Q: What chemical problem does this site pose for an antibody?

A: The target, a DUF4131 domain-containing protein from Thermodesulfobacteriales, presents exposed leucines among charged side chains and open stretches of backbone. An antibody Fv has to cover the greasy patches while giving nearby polar groups partners to replace water. Nothing here is measured in a lab: both the structures and the effect of each mutation are computed.

Q: Here are the sequences, with each chain numbered sequentially rather than by an antibody scheme.

Target: MKKLSLSILFLVLAAGAFWYMKHHGHKAYTVEEVLSQASALNGQRVCVRGTVRKPFSALVAGYFRLEGASGTSLHVITNGAVPQPETKTTVCGTFREAYRLGALSLPVIIVP

Starting Fv: VH: QVQLVQSGAEVKKPGSSVKVSCKASGGTFSKSTYSWVRQAPGQGLEWMGGIDPSDGATNYAQKFQGRVTITADESTSTAYMELSSLRSEDTAVYYCARGLSKYTDNAFAVWGQGTTVTVSS VL: QSVLTQPPSVSEAPRQRVTISCSGSSSNIGDGFANWYQQLPGKAPKLLIYYNFKRASGVSDRFSGSKSGTSASLAISGLQSEDEADYYCAALDISLAAIVFGGGTQLTVL

Predicted starting complex, target first:
């Protein structure tokens, strides 16, 4: 290709990639946004930002709450690793709206 | 639209048992959970327990543990609550309630009409 | 004694705003969610709010919910005579593995 034609193609692709990343990049949900869309997000991988509360770690399982600006929280279940308490973080995992506790349920994020 | 229809009023003597039924129509019975909530005259709501019909798992409030049994029959789309060793303070309206779809954490969106149970000598 | 604490009664004039509080603990409202129910006289309860803030289908936007720490609030704006009812908060208590209710609040519209 001619040098000028390659330059134009690069600019078009770069602009498209920038536009796509600006509008379709990994958006971290707030806790409130996930819960407002809970049925649509059920079973999907999401990234959620919030403040870590009450982390607990055991040999093969970890747990913490991820608290949003409203004080509303999601429960996060991990394979053991947990973030530092009282820090702001983004957690990515599978959202389950109806994670079972016998006949009761709660929404959770499951981190592989 | 899911509807819950409960069995009729009961008058019982102390020490006996009562079994209340809750028939669901509309929707898929095993794709939600069912709870029992009672209300004594002039009093508030009190959760007794619940069941997931898909696997029979139950949870009971500690106050009723050992006296309450909650069951479900998928073939008839009916949940049951049996309360034994009845006392006068068990006089109440007993409601069944269904969770708001399979995705919601125990928000009771559909309620039966209630069953009055009167326990008297 | 109910696990969740509500005022026994509140009253307010028509077209005004009222709030109903619900005080819980870390194992219920703190870690979980408040749900709100309306019970008209002689009727079964009706779900108003779940996930602290989300209105159930068909519920007027005059009703709103919020949570702060271990407490939740139901707000009703533009009060109407048909809002006279008992209002209950409820939550999953994770440590009890049980649903817990507040004692109820009787709303009078004067």
């Amino acid at each position: 290709m001619k040098k000028l034609s390659l330059s134009i193609l690069f600019l078009v692709l770069a602009a498209g990639a920038f536009w796509y990343m600006k509008h379709h990049g990994h958006k971290a949900y707030t806790v409130e946004e996930v819960l407002s869309q809970a049925s649509a997000l059920n079973g999907q991988r999401v990234c959620v930002r919030g403040t870590v509360r009450k982390p607990f770690s055991a040999l093969v399982a970890g747990y913490f709450r991820l608290e949003g600006a409203s004080g509303t929280s999601l429960h996060v279940i991990t394979n053991g690793a947990v973030p530092q308490p009282e820090t702001k973080t983004t957690v990515c995992g599978t959202f389950r709206e109806a994670y079972r506790l016998g006949a009761l349920s709660l929404p959770v994020i499951i981190v592989p | 639209q899911v509807q819950l229809v409960q069995s009729g009023a009961e008058v019982k003597k102390p020490g006996s048992s009562v079994k209340v039924s809750c028939k669901a129509s509309g929707g898929t019975f095993s794709k939600s959970t069912y709870s029992w909530v009672r209300q004594a005259p002039g009093q508030g709501l009190e959760w007794m327990g619940g069941i997931d019909p898909s696997d029979g798992a139950t949870n009971y409030a500690q106050k009723f543990q050992g006296r309450v049994t909650i069951t479900a029959d998928e073939s008839t789309s009916t949940a049951y609550m049996e309360l034994s060793s009845l006392r006068s303070e068990d006089t109440a309206v007993y409601y069944c309630a269904r969770g708001l779809s399979k995705y919601t954490d125990n928000a009771f969106a559909v309620w039966g009409q209630g069953t009055t149970v009167t326990v008297s000598s | 004694q109910s696990v969740l604490t509500q005022p026994p009664s509140v009253s307010e004039a028509p077209r005004q705003r009222v709030t109903i509080s619900c005080s819980g603990s870390s194992s219920n409202i703190g870690d979980g969610f408040a749900n709100w129910y309306q019970q008209l006289p002689g009727k079964a309860p009706k779900l108003l709010i779940y996930y602290n803030f989300k209105r159930a289908s068909g519920v007027s936007d005059r009703f709103s919910g919020s949570k702060s720490g271990t407490s939740a609030s139901l707000a009703i704006s533009g009060l109407q005579s048909e809002d006279e009812a008992d209002y209950y908060c409820a939550a999953l208590d994770i440590s009890l593995a049980a649903i817990v209710f507040g004692g109820g609040t009787q709303l009078t519209v004067l």

How does the first mutant, heavy-chain N59L with light-chain L92F, compare with the start?

A: It is expected to hurt badly. Originally, heavy-chain N59 hydrogen-bonds to the backbone of target A103 and lies against target L104, while light-chain L92 touches target L104 and L106. The mutant has no reliable placement on the target. Leucine cannot make that hydrogen bond and phenylalanine may crowd the leucines, but the blame cannot be divided.

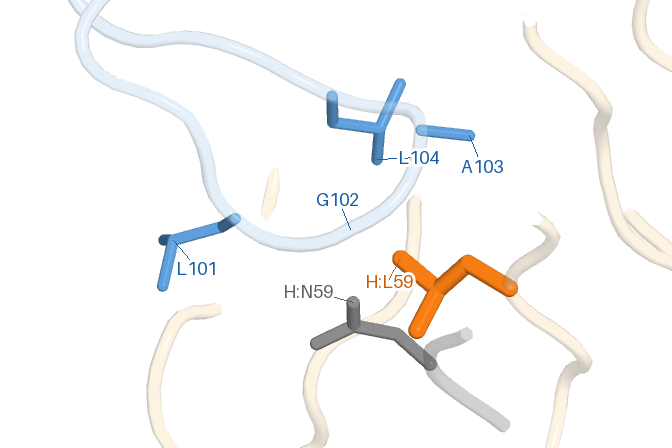
Heavy-chain N59L near target L101 to L104, with the old side chain gray, the new one orange and the target blue. Here and below, any dashes link polar atoms that lie close in one sampled model; the text counts only contacts that most of the models share.

Q: What about light-chain N52D?

A: This is expected to help, and it becomes the running best. In CDR-L2, aspartate keeps asparagine's hydrogen bond to target T72 and also packs against that residue. A carboxylate may be the better partner for a threonine, though several neighboring contacts shift too.

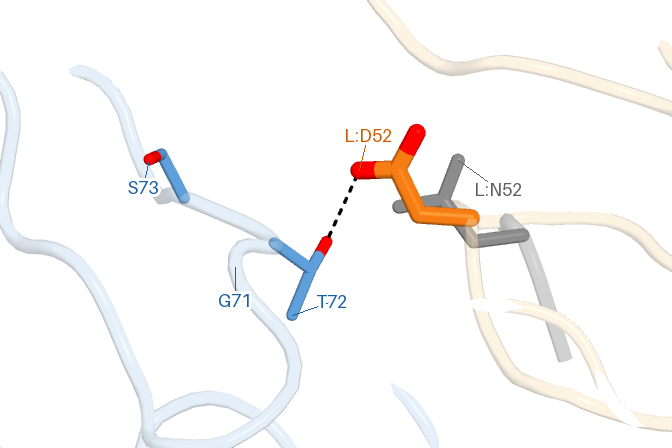
Light-chain N52D beside target G71, T72 and S73.

Q: And heavy-chain N59R with light-chain D31G?

A: The pair is expected to hurt severely. In the running best, heavy-chain N59 bonds to the backbone of target L101 and A103. Light-chain D31 forms salt bridges with target K54 and R65, plus a backbone hydrogen bond with target H75. The mutant's docking is too uncertain to read. Losing the acid, adding a long cation, or both could be responsible.

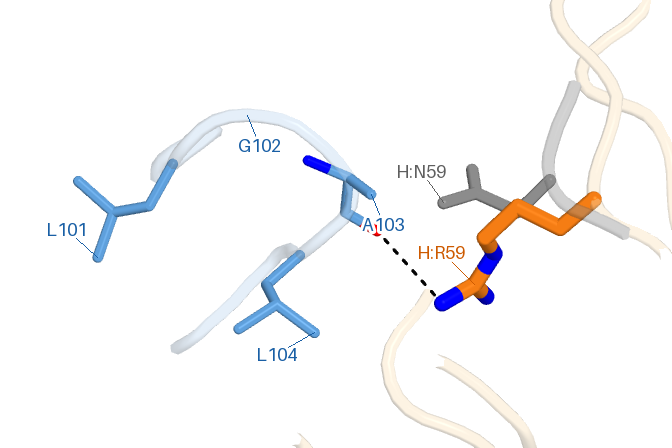
Heavy-chain N59R near target L101 to L104.

Q: What does heavy-chain N59F do alone?

A: It is expected to hurt. The ring only grazes target A103, giving up asparagine's backbone hydrogen bonds and its contact with target L104. Heavy-chain N106 also loses its bond to target S105. This CDR-H2 position seems to need a compact polar group, which fits the leucine and arginine mutants too.

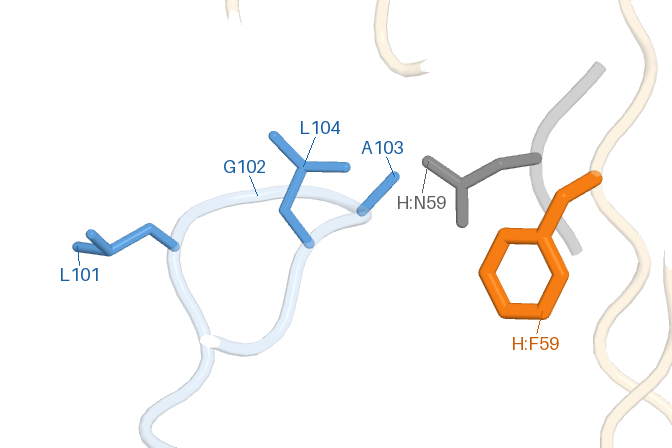
Heavy-chain N59F near target L101 to L104.

Q: How about heavy-chain D105P with light-chain F33Y?

A: Together they are expected to help, and both join the running best. In CDR-H3, aspartate hardly reached target S105, whereas proline rests against target L104 and S105. In CDR-L1, tyrosine keeps phenylalanine's contacts with target L35 and P107, adds S73 and L106, and hydrogen-bonds to the S73 backbone. Proline may stiffen its loop and the hydroxyl may anchor the ring, but neither mutation is tested alone.

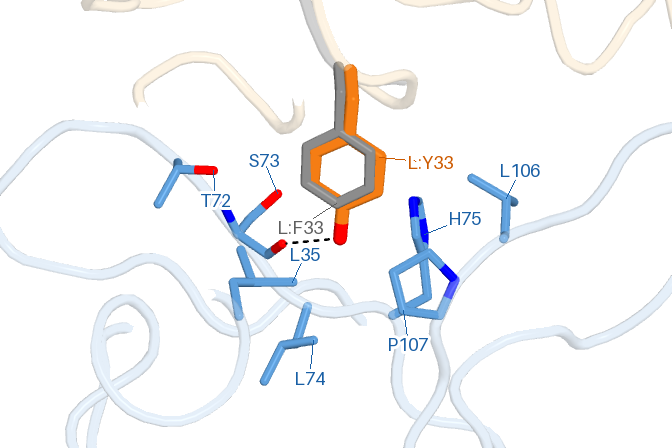
Light-chain F33Y among target residues including L35, S73, L106 and P107.

Q: What happens with light-chain K54L?

A: It is expected to help and is carried forward. Lysine lay against target S36 and hydrogen-bonded to its backbone; leucine keeps only the packing. The contacts do not explain the gain, though shedding a charge beside the target helix may make burial cheaper.

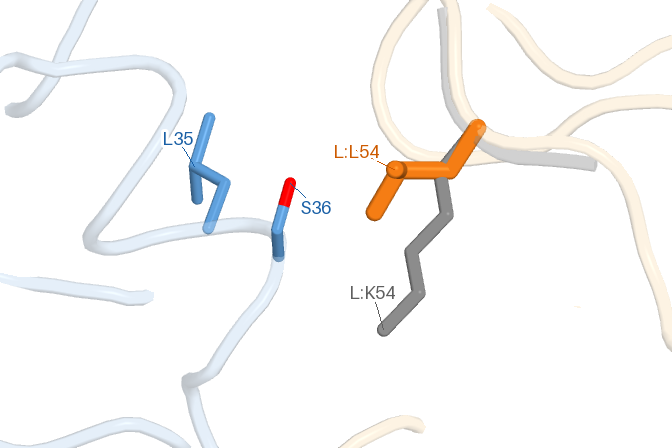
Light-chain K54L beside target L35 and S36.

Q: And heavy-chain T104I?

A: No real change is expected, so threonine stays. Either side chain merely brushes target E97, which suggests there is little here for a greasier group to cover.

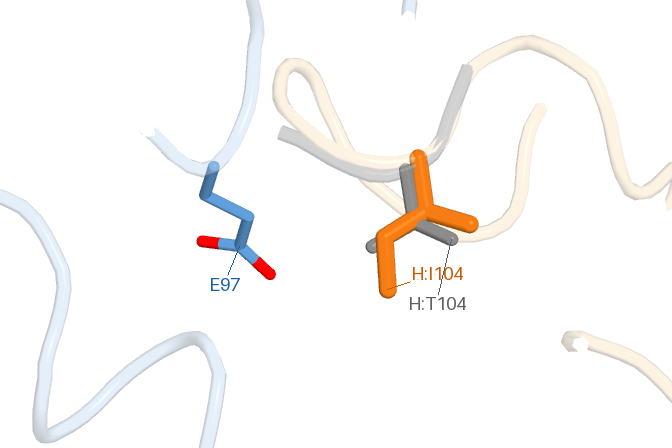
Heavy-chain T104I near target E97.

Q: What about heavy-chain A57V with light-chain L54V?

A: The pair is expected to be neutral and is not kept. Heavy-chain V57 sits on target G102 as alanine did. Light-chain V54 only skims target L35 and S36, so leucine's closer contact with S36 may not be essential.

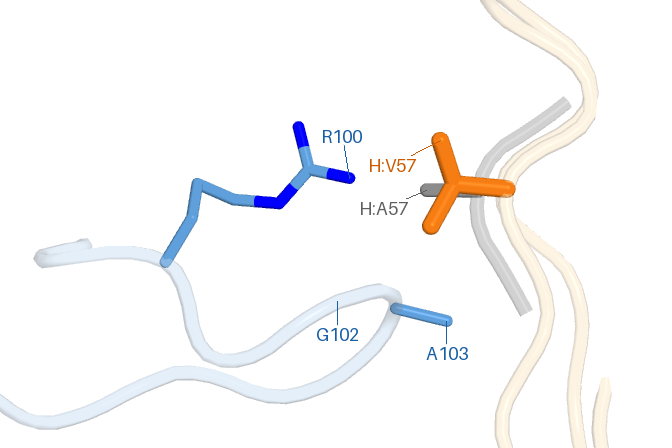
Heavy-chain A57V near target R100, G102 and A103.

Q: Does heavy-chain T33V matter?

A: It is expected to make little difference and is set aside. In CDR-H1, valine settles against target A103, which threonine scarcely touched. That added contact is apparently too small to count.

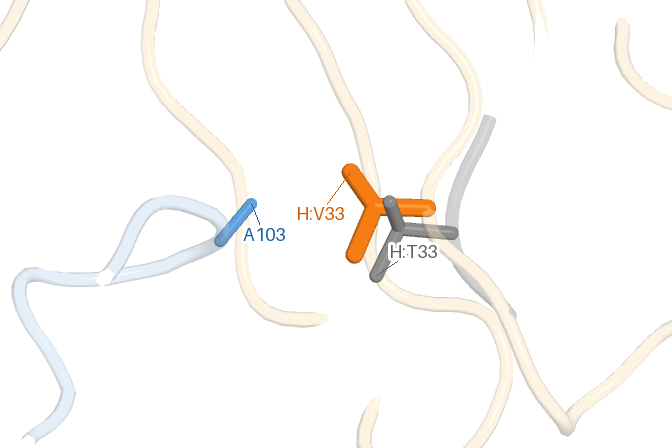
Heavy-chain T33V beside target A103.

Q: How do light-chain Y51S and L54S fare together?

A: They are expected to hurt a great deal. Light-chain Y51 covered target L35 and P107, but serine manages only a glancing touch on target T72. Light-chain S54 loses hold of target S36, and light-chain F53 comes away from target L35. Stripping the cover from this nonpolar patch is the likely cause, although each mutation's share is unknown.

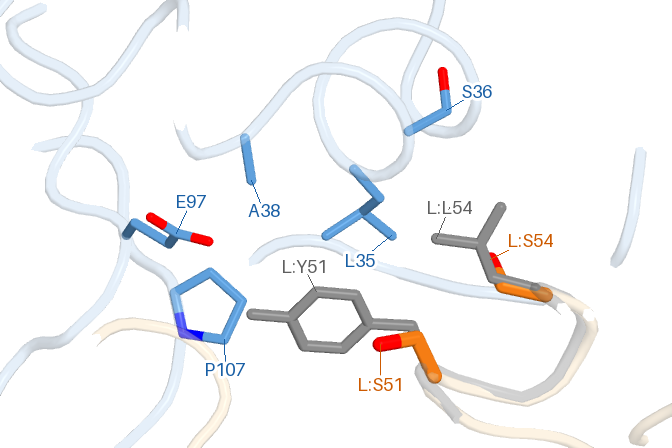
Light-chain Y51S and L54S near target L35, S36, A38, E97 and P107.

Q: And heavy-chain D52Y with heavy-chain A57W?

A: The expected effect is about nil, and the running best stands. Tyrosine trades the salt bridge with target R100 for packing against it and still touches target A103. Tryptophan lies on target G102, as alanine did. Aromatic contact may make up for the lost charge pair, and heavy-chain D55 remains available to the arginine.

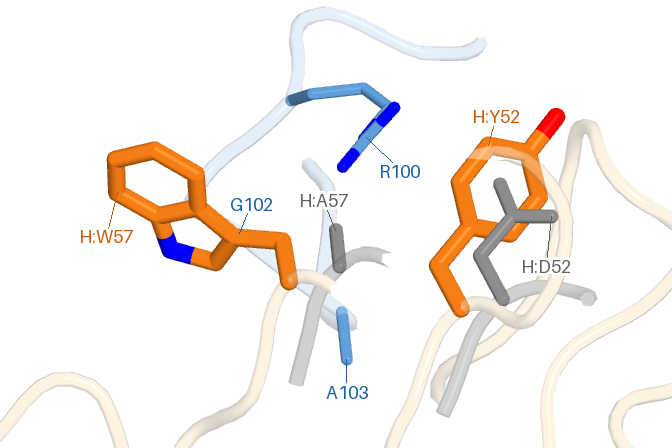
Heavy-chain D52Y and A57W near target R100, G102 and A103.

Q: What about heavy-chain N106S with light-chain D52G?

A: This mutant is expected to hurt. Heavy-chain N106 touched target L104 and bonded to the backbone of target S105, while light-chain D52 bonded to target T72. Neither replacement keeps a stable contact. Both are probably too short to reach, and either loss could account for the result.

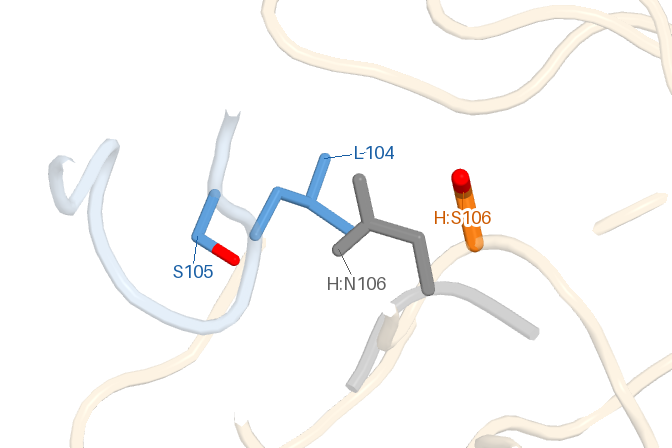
Heavy-chain N106S near target L104 and S105.

Q: And light-chain I94L?

A: Essentially no change is expected, so isoleucine remains. Both isomers lean on target L106 from CDR-L3, suggesting that the exact branching matters little.

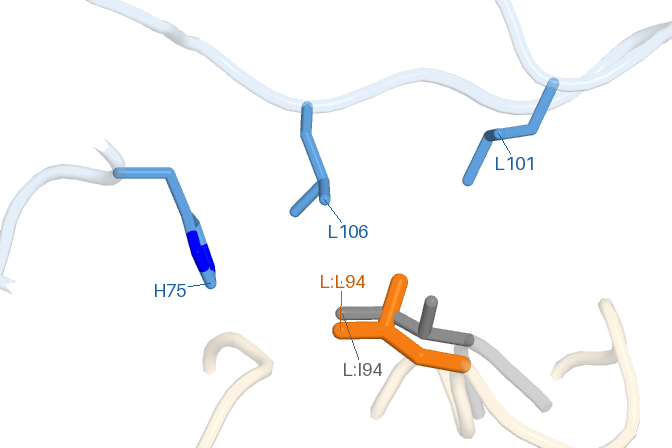
Light-chain I94L near target H75, L101 and L106.

Q: What does heavy-chain G50D do?

A: It is expected to hurt. Glycine just brushed target A103, and aspartate finds no lasting partner. Heavy-chain W47 loses target L104, while heavy-chain D52 loses target A103 and its salt bridge with target R100. The added bulk and charge probably disturb these neighbors.

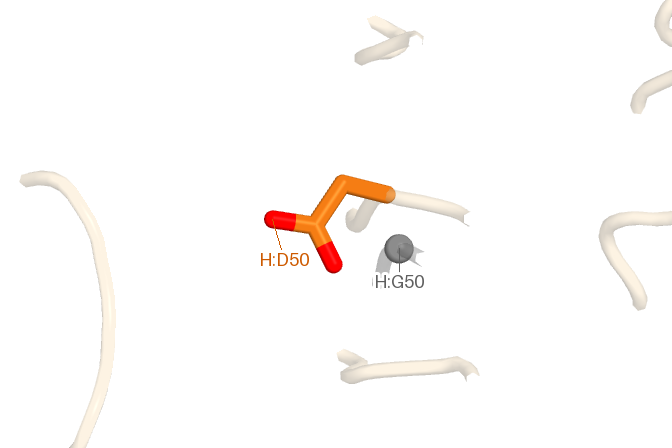
Heavy-chain G50D, with no target residue close enough to draw.

Q: How about heavy-chain K102E with heavy-chain T104N?

A: The pair is expected to help and becomes the running best. In CDR-H3, lysine grazed target A98, while glutamate has no persistent contact. Asparagine, like threonine, brushes target E97, and also skims target S105. Light-chain Y51 gains a hydrogen bond to target E97, but it does so in some neutral mutants too. The contacts leave this gain unexplained.

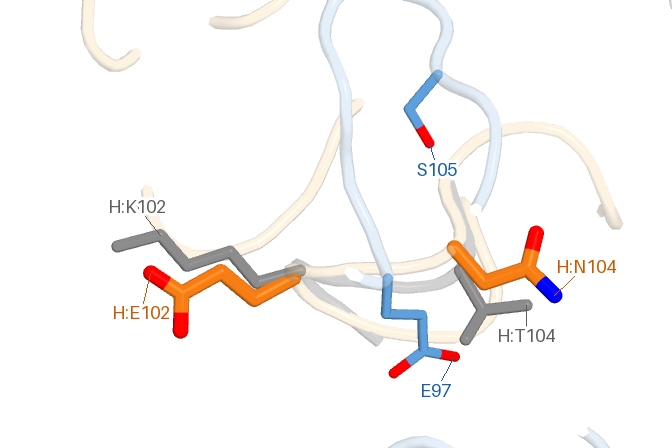
Heavy-chain T104N and K102E near target E97 and S105.

Q: Which design is best overall?

A: The one carrying heavy-chain K102E, T104N and D105P with light-chain F33Y, N52D and K54L. It is predicted to be far better than the start, with a confidently modelled interface.

Final Fv: VH: QVQLVQSGAEVKKPGSSVKVSCKASGGTFSKSTYSWVRQAPGQGLEWMGGIDPSDGATNYAQKFQGRVTITADESTSTAYMELSSLRSEDTAVYYCARGLSEYNPNAFAVWGQGTTVTVSS VL: QSVLTQPPSVSEAPRQRVTISCSGSSSNIGDGYANWYQQLPGKAPKLLIYYDFLRASGVSDRFSGSKSGTSASLAISGLQSEDEADYYCAALDISLAAIVFGGGTQLTVL

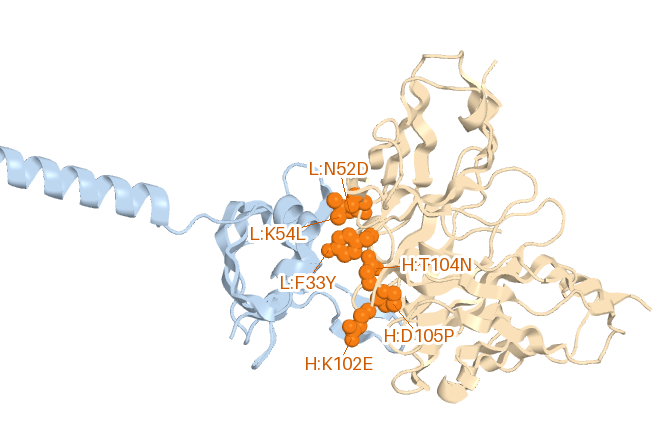
The final complex, with the target pale blue, the Fv pale orange and the side chains that differ from the start as orange spheres.

Q: So what does this target want from a binder?

A: The predictions favor nonpolar cover on two patches. Target L104 and L106 take heavy-chain W47 and P105 and light-chain L92, I94 and I99. Target L35 and P107 take aromatic rings at light-chain 33 and 51, with light-chain F53 also on L35 and an uncharged, aliphatic residue alongside at light-chain 54.

Around these patches, they favor polar groups of the right reach: asparagines at heavy-chain 59 and 106 for the target backbone, tyrosine at light-chain 33 for the backbone of target S73, and aspartate at light-chain 52 for target T72. Acids at light-chain 31 and heavy-chain 55 meet target R65 and R100, respectively. Heavy-chain 52 and 57 appear more tolerant.

The predictions argue against replacing heavy-chain N59, putting an acid at heavy-chain 50, shrinking light-chain 51 and 54 together to serine, or shortening heavy-chain 106 and light-chain 52 together. Extra grease at the rim, as at heavy-chain 33 or 104, brings no expected gain.